The target was a DUF4258 domain-containing protein from Gammaproteobacteria.

Target sequence: MAKTAQSIAAELNEIMRKNGNECMTLKWAQFYKVCERERIADVIMENIAKHMKKNDLHIIYGNNVIVVRDFCWNPVMI

Starting minibinder sequence: MEEIIRRANERVNKELGIEVDYEHFKKEFSAIIRVLEKDGGYDEDEIIEILDELIELMIESEKEKEEQ

The two are predicted to dock like this:
Amino acid sequence: MAKTAQSIAAELNEIMRKNGNECMTLKWAQFYKVCERERIADVIMENIAKHMKKNDLHIIYGNNVIVVRDFCWNPVMI
Amino acid sequence: MEEIIRRANERVNKELGIEVDYEHFKKEFSAIIRVLEKDGGYDEDEIIEILDELIELMIESEKEKEEQ
């Protein structure tokens, strides 16, 4: 049974949480290991991003995989 | 790189109609830039593109909250 997008997002969230990371990069090889897949369809990548957003995380797929924790905009008001 | 952070702050303020605490914004984005440079190996032009995309994602997320 293939690892779900929800499970992948949860694992990435746990990595971020355990390391106290606000931003991290993963090599594609590392990302493929987390996904437990040899191929990752665009729809899976989109679903991973959707589940990441539920955990206040943003994922960007570039030369490597970038994960950033959303932060409070902290508006200037009292 | 400082100018990029300043432009990003202006964009967020304009798009969301708020005034974001600049020191907080600068601190968070400076930390992100360091990771992209050091761990990600991105050059300045690549970081600009990544930050632009990240900002769009964050603005979209905030606008989705408003639509709820």

All structures and effects on binding described here were predicted by computer, and none was measured in a laboratory.

In round 1, the binder mutations L54K, E60D and E64V were predicted to weaken binding greatly, so the starting design remained the baseline. Binder L54 had rested against target H58, I60 and V68, while binder E64 formed a salt bridge with target K53, which binder E60 only grazed. The variant could not be placed reliably, but burying a lysine in that largely nonpolar patch was a plausible cost.

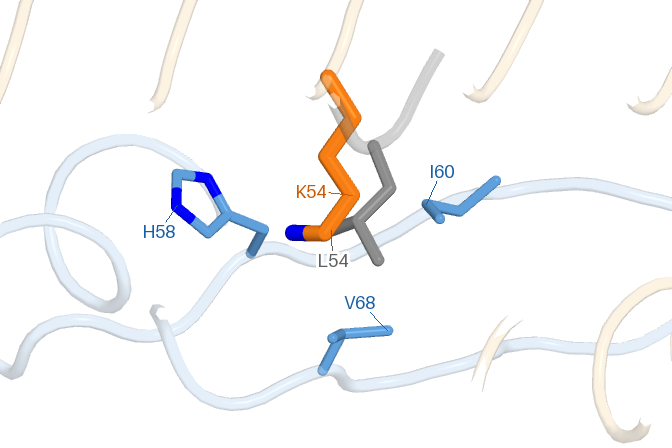
L54K is shown with target H58, I60 and V68, with the old side chain gray, the new one orange and target residues blue. Only one of the repeated predictions is pictured each time, with dashes for its possible hydrogen bonds; the discussion ignores those that don't recur across predictions.

Relative to the baseline, the D21L and M58W variant of round 2 probably bound worse, as modelled. Binder loop residue 21 lost its backbone hydrogen bond to target N74. The flexible binder M58 had touched target H58, F71 and W73, whereas the bulkier tryptophan lay against target D70 and F71, perhaps unable to fit the same space.

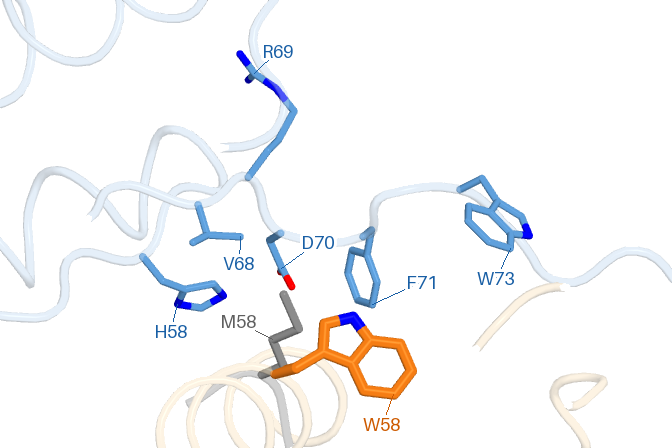
M58W is shown with target H58, D70, F71 and W73.

Round 3's L54F, L57R and E64K variant was expected to bind far less avidly than the baseline. Binder F54 touched target F71 in place of I60. Binder R57 brought a positive charge near target K53, and binder K64 lost the salt bridge to that lysine. This suggested that positive charges suited this stretch of the binder's third helix poorly.

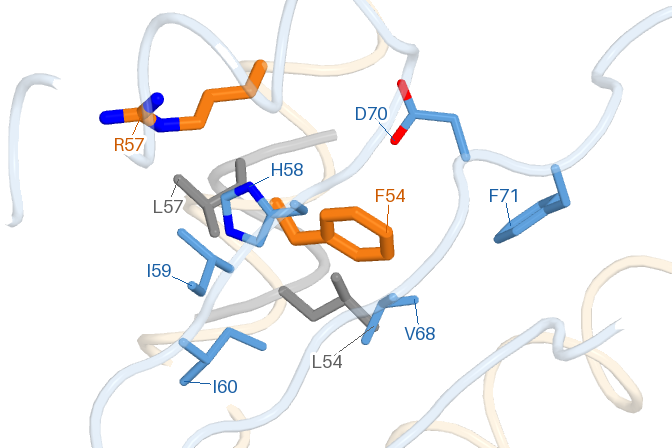
L54F and L57R are shown with target H58, I60, V68 and F71.

With I50L, L57P and E62P in round 4, the predicted interaction was severely undermined. The binder shifted, and the mutated positions lost their packing against target I66, H58, I60 and W73. Proline cannot donate a helical backbone hydrogen bond, so the prolines may have distorted the third helix.

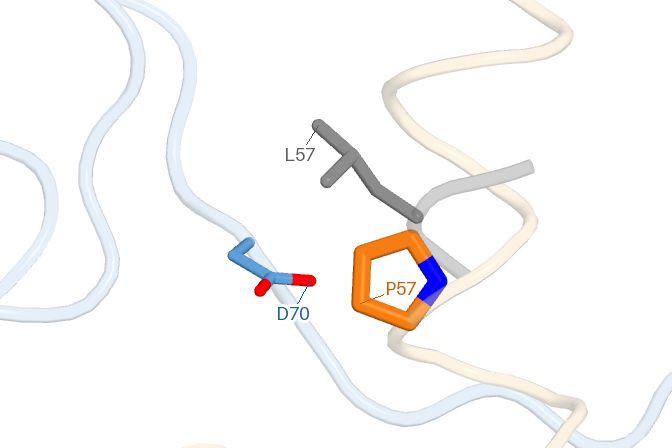
L57P is shown near target D70, with the old binder laid onto the new pose.

In round 5 of the computational screen, A8L and H24N were predicted to strengthen binding, and both entered the baseline. Binder position 8 had no lasting target contact before or after. Binder H24 had hydrogen-bonded to the backbone of target C72 and touched target N74, and asparagine did neither. The contacts did not explain the gain.

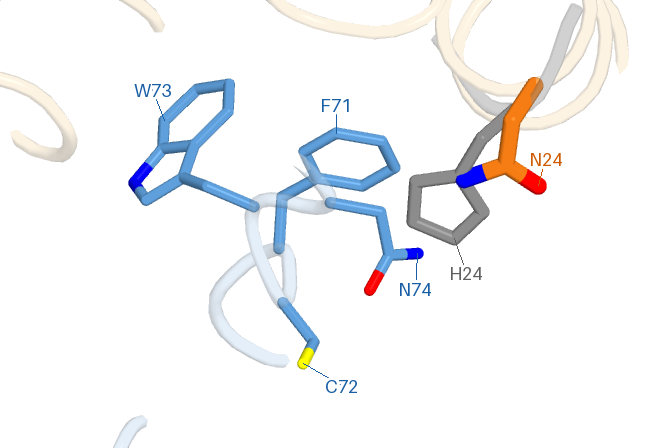
H24N is shown with target F71, C72, W73 and N74.

Against this new baseline, round 6's F25N, Y42L and L57I variant probably bound far worse in the model. Binder loop residue Y42 had hydrogen-bonded to target N63 and N64 while packing against them and I66. Leucine, lacking the ring and hydroxyl, merely brushed this site. Binder N25 also lost target F71, and binder I57 lost target I60, so the cost may have been shared.

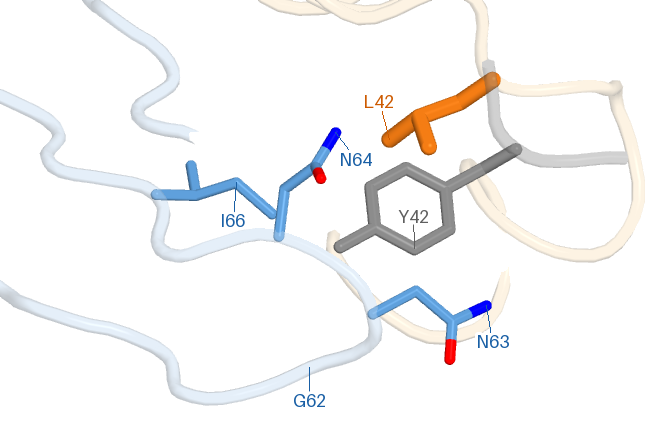
Y42L is shown with target G62, N63, N64 and I66.

The Y42L, I55G and L57F variant of round 7 was expected to bind much less avidly than the baseline. The tyrosine's hydrogen bonds vanished again, and binder F57 leaned on target K53 and H58, leaving I60. Glycine at binder position 55 removed a faint contact with target W73 and may have loosened the helix.

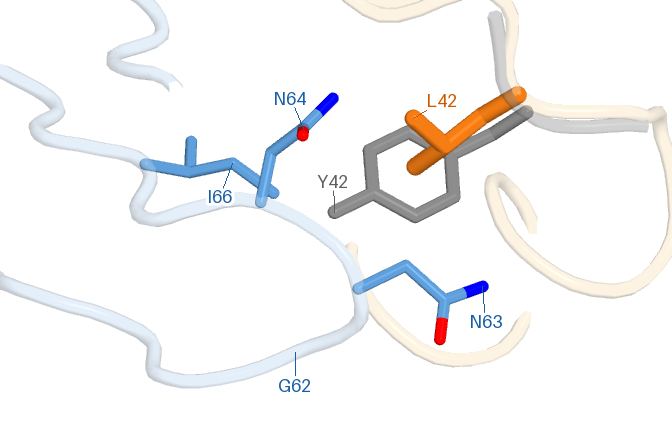
Y42L is shown beside target N63, N64 and I66.

Owing to D39E, E53V and L54S in round 8, the modelled interaction was undermined. Binder position 39 stayed marginal, and binder V53 still touched target I60. The small, polar binder S54, however, scarcely reached target I60 and V68, making the loss of leucine's nonpolar packing the likeliest explanation.

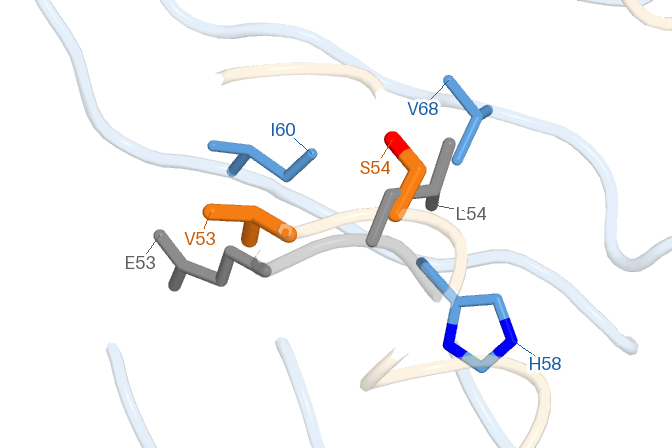
L54S and E53V are shown with target H58, I60 and V68.

In round 9, the screen predicted that I32V, D39F and I50L would weaken binding. Binder I32 had spanned target C23 and V68, but the shorter valine reached only C23. Binder F39 still only skimmed target T25 and N64, and binder L50 kept target I66. Reach at position 32 may therefore have mattered, although it was not tested alone.

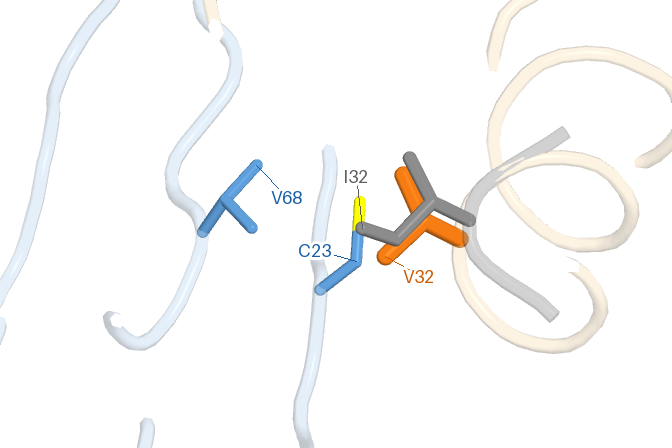
I32V is shown with target C23 and V68.

Compared with the baseline, round 10's Y42G and E53R variant probably bound worse, according to the prediction. Binder R53 kept the contact with target I60, whereas binder G42 gave up all the tyrosine's contacts with target N63, N64 and I66. A new backbone hydrogen bond from binder D39 to target N64 apparently did not compensate.

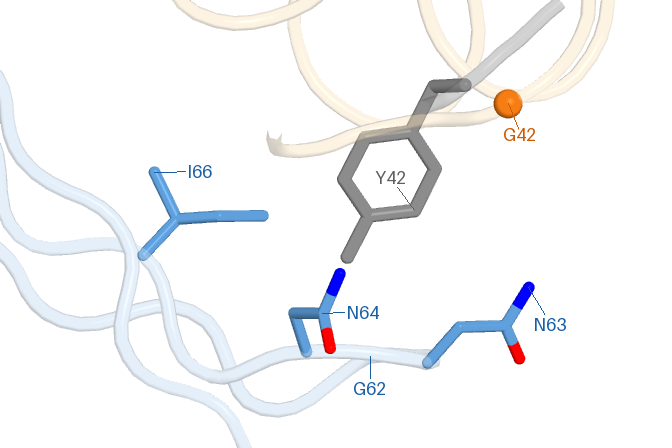
Y42G is shown with target G62, N63, N64 and I66.

The N24H, G40P and K65H variant of round 11 was expected to bind less avidly than the baseline. Binder H24 regained its contacts with target C72 and N74. However, binder P40 lost glycine's backbone hydrogen bond to target N64, and binder H65, probably neutral, lost lysine's salt bridges to target D56 and D70. Any of these mutations could have contributed.

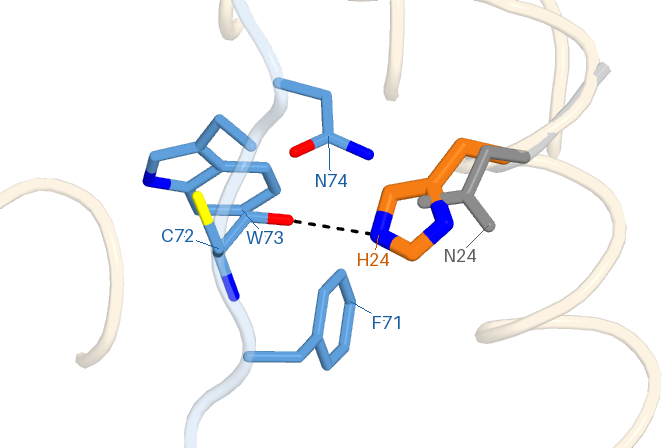
N24H is shown with target F71, C72, W73 and N74.

With Y42W, E46F and I50Y in round 12, the computed interaction was badly undermined. Binder Y42 and E46 had hydrogen-bonded to the target loop around N63, and binder I50 had met target I66. No dependable binding arrangement emerged, so crowding by the larger aromatic groups remained only a possible reason.

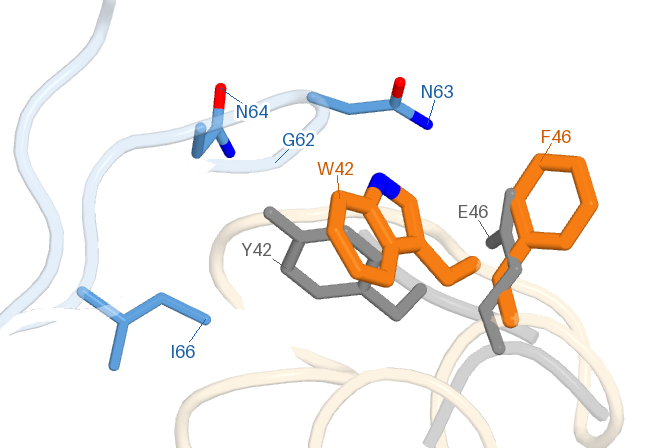
Y42W and E46F are shown with target N63, N64 and I66.

In round 13 of the screen, Y42N, M58T and S61E were predicted to weaken binding sharply. Binder N42 made no stable target contact, suggesting that polarity alone could not replace tyrosine. The short binder T58 kept target W73 but lost H58 and F71, although binder E61 now rested against target H58.

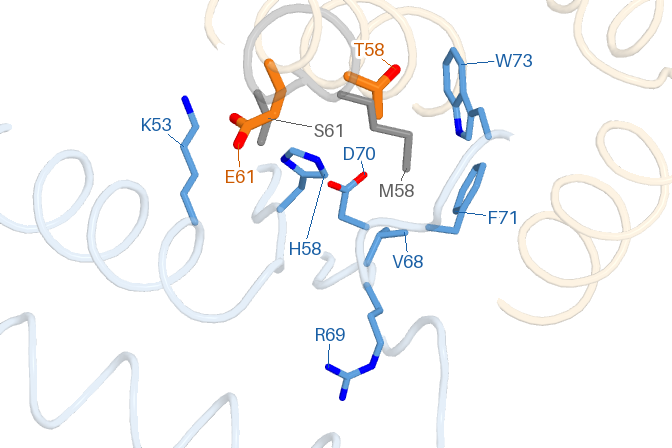
M58T and S61E are shown with target K53, H58, D70, F71 and W73.

Relative to the baseline, round 14's L16M, E28K and E62Y variant probably bound better, as modelled, and it became the baseline. Binder K28 kept the contact with target F71 while adding a salt bridge to target E22 and a hydrogen bond to the backbone of target R69. Binder M16 and Y62 preserved packing against target W73, and E62Y removed a negative charge near target D70. Better charge matching was a reasonable explanation for the combined gain.

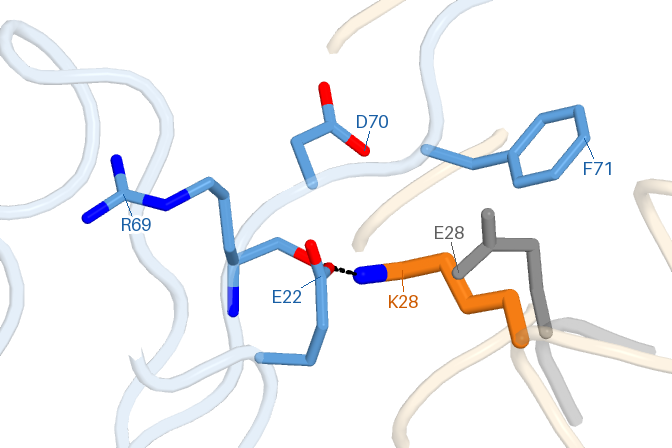
E28K is shown with target E22, R69, D70 and F71.

The I18Y, G40L and E64Y variant of round 15 was expected to bind far less avidly than that baseline. Binder L40 gained packing against target T25, N64 and I66 but lost the backbone hydrogen bond to N64. Binder Y18 hardly reached target W73, where isoleucine had packed, and binder Y64 lost the salt bridge to target K53. The added bulk seemed a poor trade.

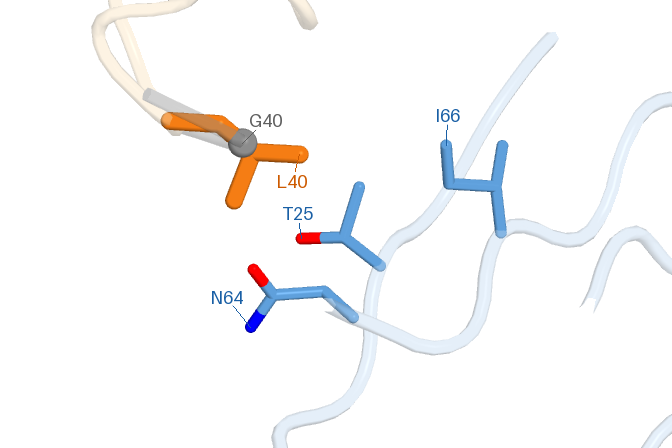
G40L is shown with target T25, N64 and I66.

Through V12A, N24P and I48V in round 16, the predicted interaction was reinforced, and all three were carried forward. Binder A12 still touched target W73, binder P24 had less contact with target F71, and binder position 48 stayed off the interface. Binder K28 gained a hydrogen bond to the backbone of target D70, perhaps through a small readjustment, but the mutated residues' own contacts offered no explanation.

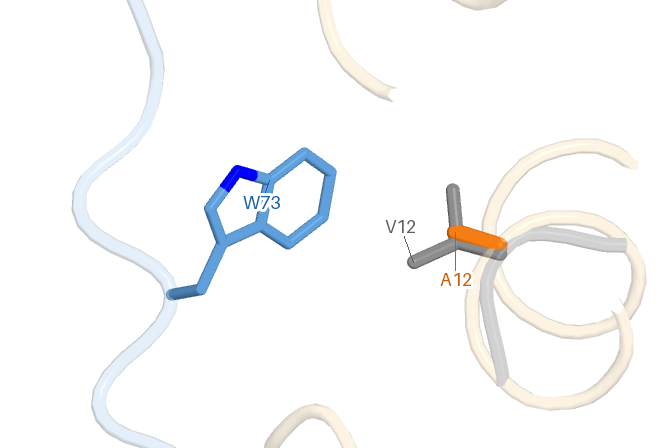
V12A is shown with target W73.

In round 17, K27R, L54I and M58A were predicted to weaken binding relative to the updated baseline. Binder position 27 remained out of steady contact. Binder I54 and A58 both lost target H58, and A58 also lost target D70, suggesting that shape and length mattered even among nonpolar side chains.

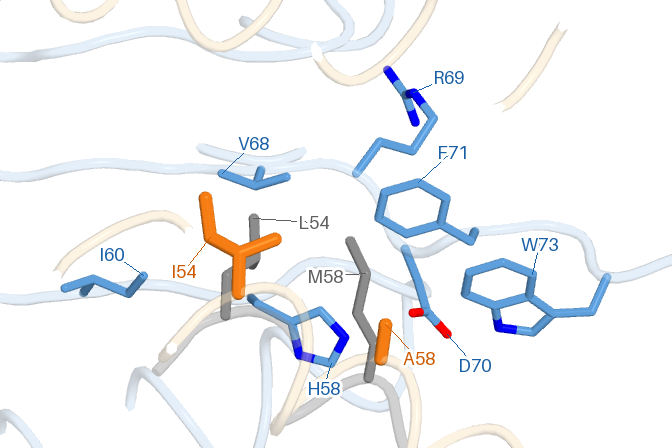
M58A and L54I are shown with target H58, I60, V68, D70, F71 and W73.

The best design overall came from round 16. It carried A8L, V12A, L16M, H24P, E28K, I48V and E62Y, and was predicted to bind far better than the start, with a confidently modelled interface.

Final sequence: MEEIIRRLNERANKEMGIEVDYEPFKKKFSAIIRVLEKDGGYDEDEIVEILDELIELMIESYKEKEEQ

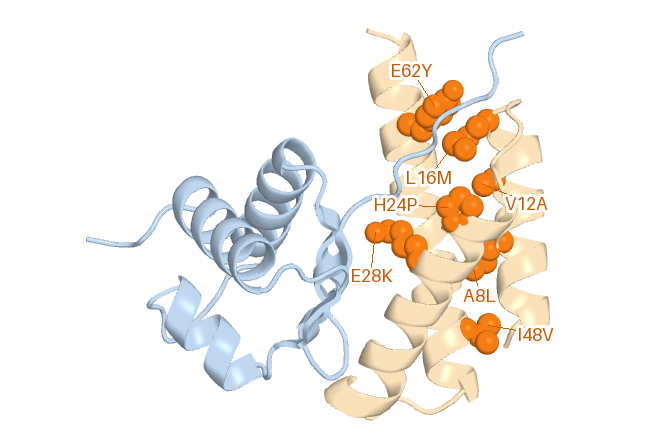
The final complex is shown with the target pale blue, the binder pale orange and side chains that differ from the start as orange spheres.

Taken together, the predictions favored a broad nonpolar binder face, although mutations always came in groups and individual preferences remained inferences. Binder L54 and L57 covered the target strand at H58 and I60, binder I32 reached target C23 and V68, and binder L36 and I50 met target I66. The target's aromatic F71 and W73 were suited by a long, flexible binder M58, surrounded by binder A12, M16, V20, F25 and Y62.

Around that face, the predictions favored binder G40 and Y42 for hydrogen bonding to the target's N63 and N64 loop. They also favored complementary charges, with binder K28 facing target E22, binder E64 facing target K53, and binder K65 facing target D56 and D70. The binder changes to avoid were replacing G40, Y42 or L54, shortening I32, shrinking or enlarging M58, placing positive charge near target K53, and putting proline or glycine within the third helix.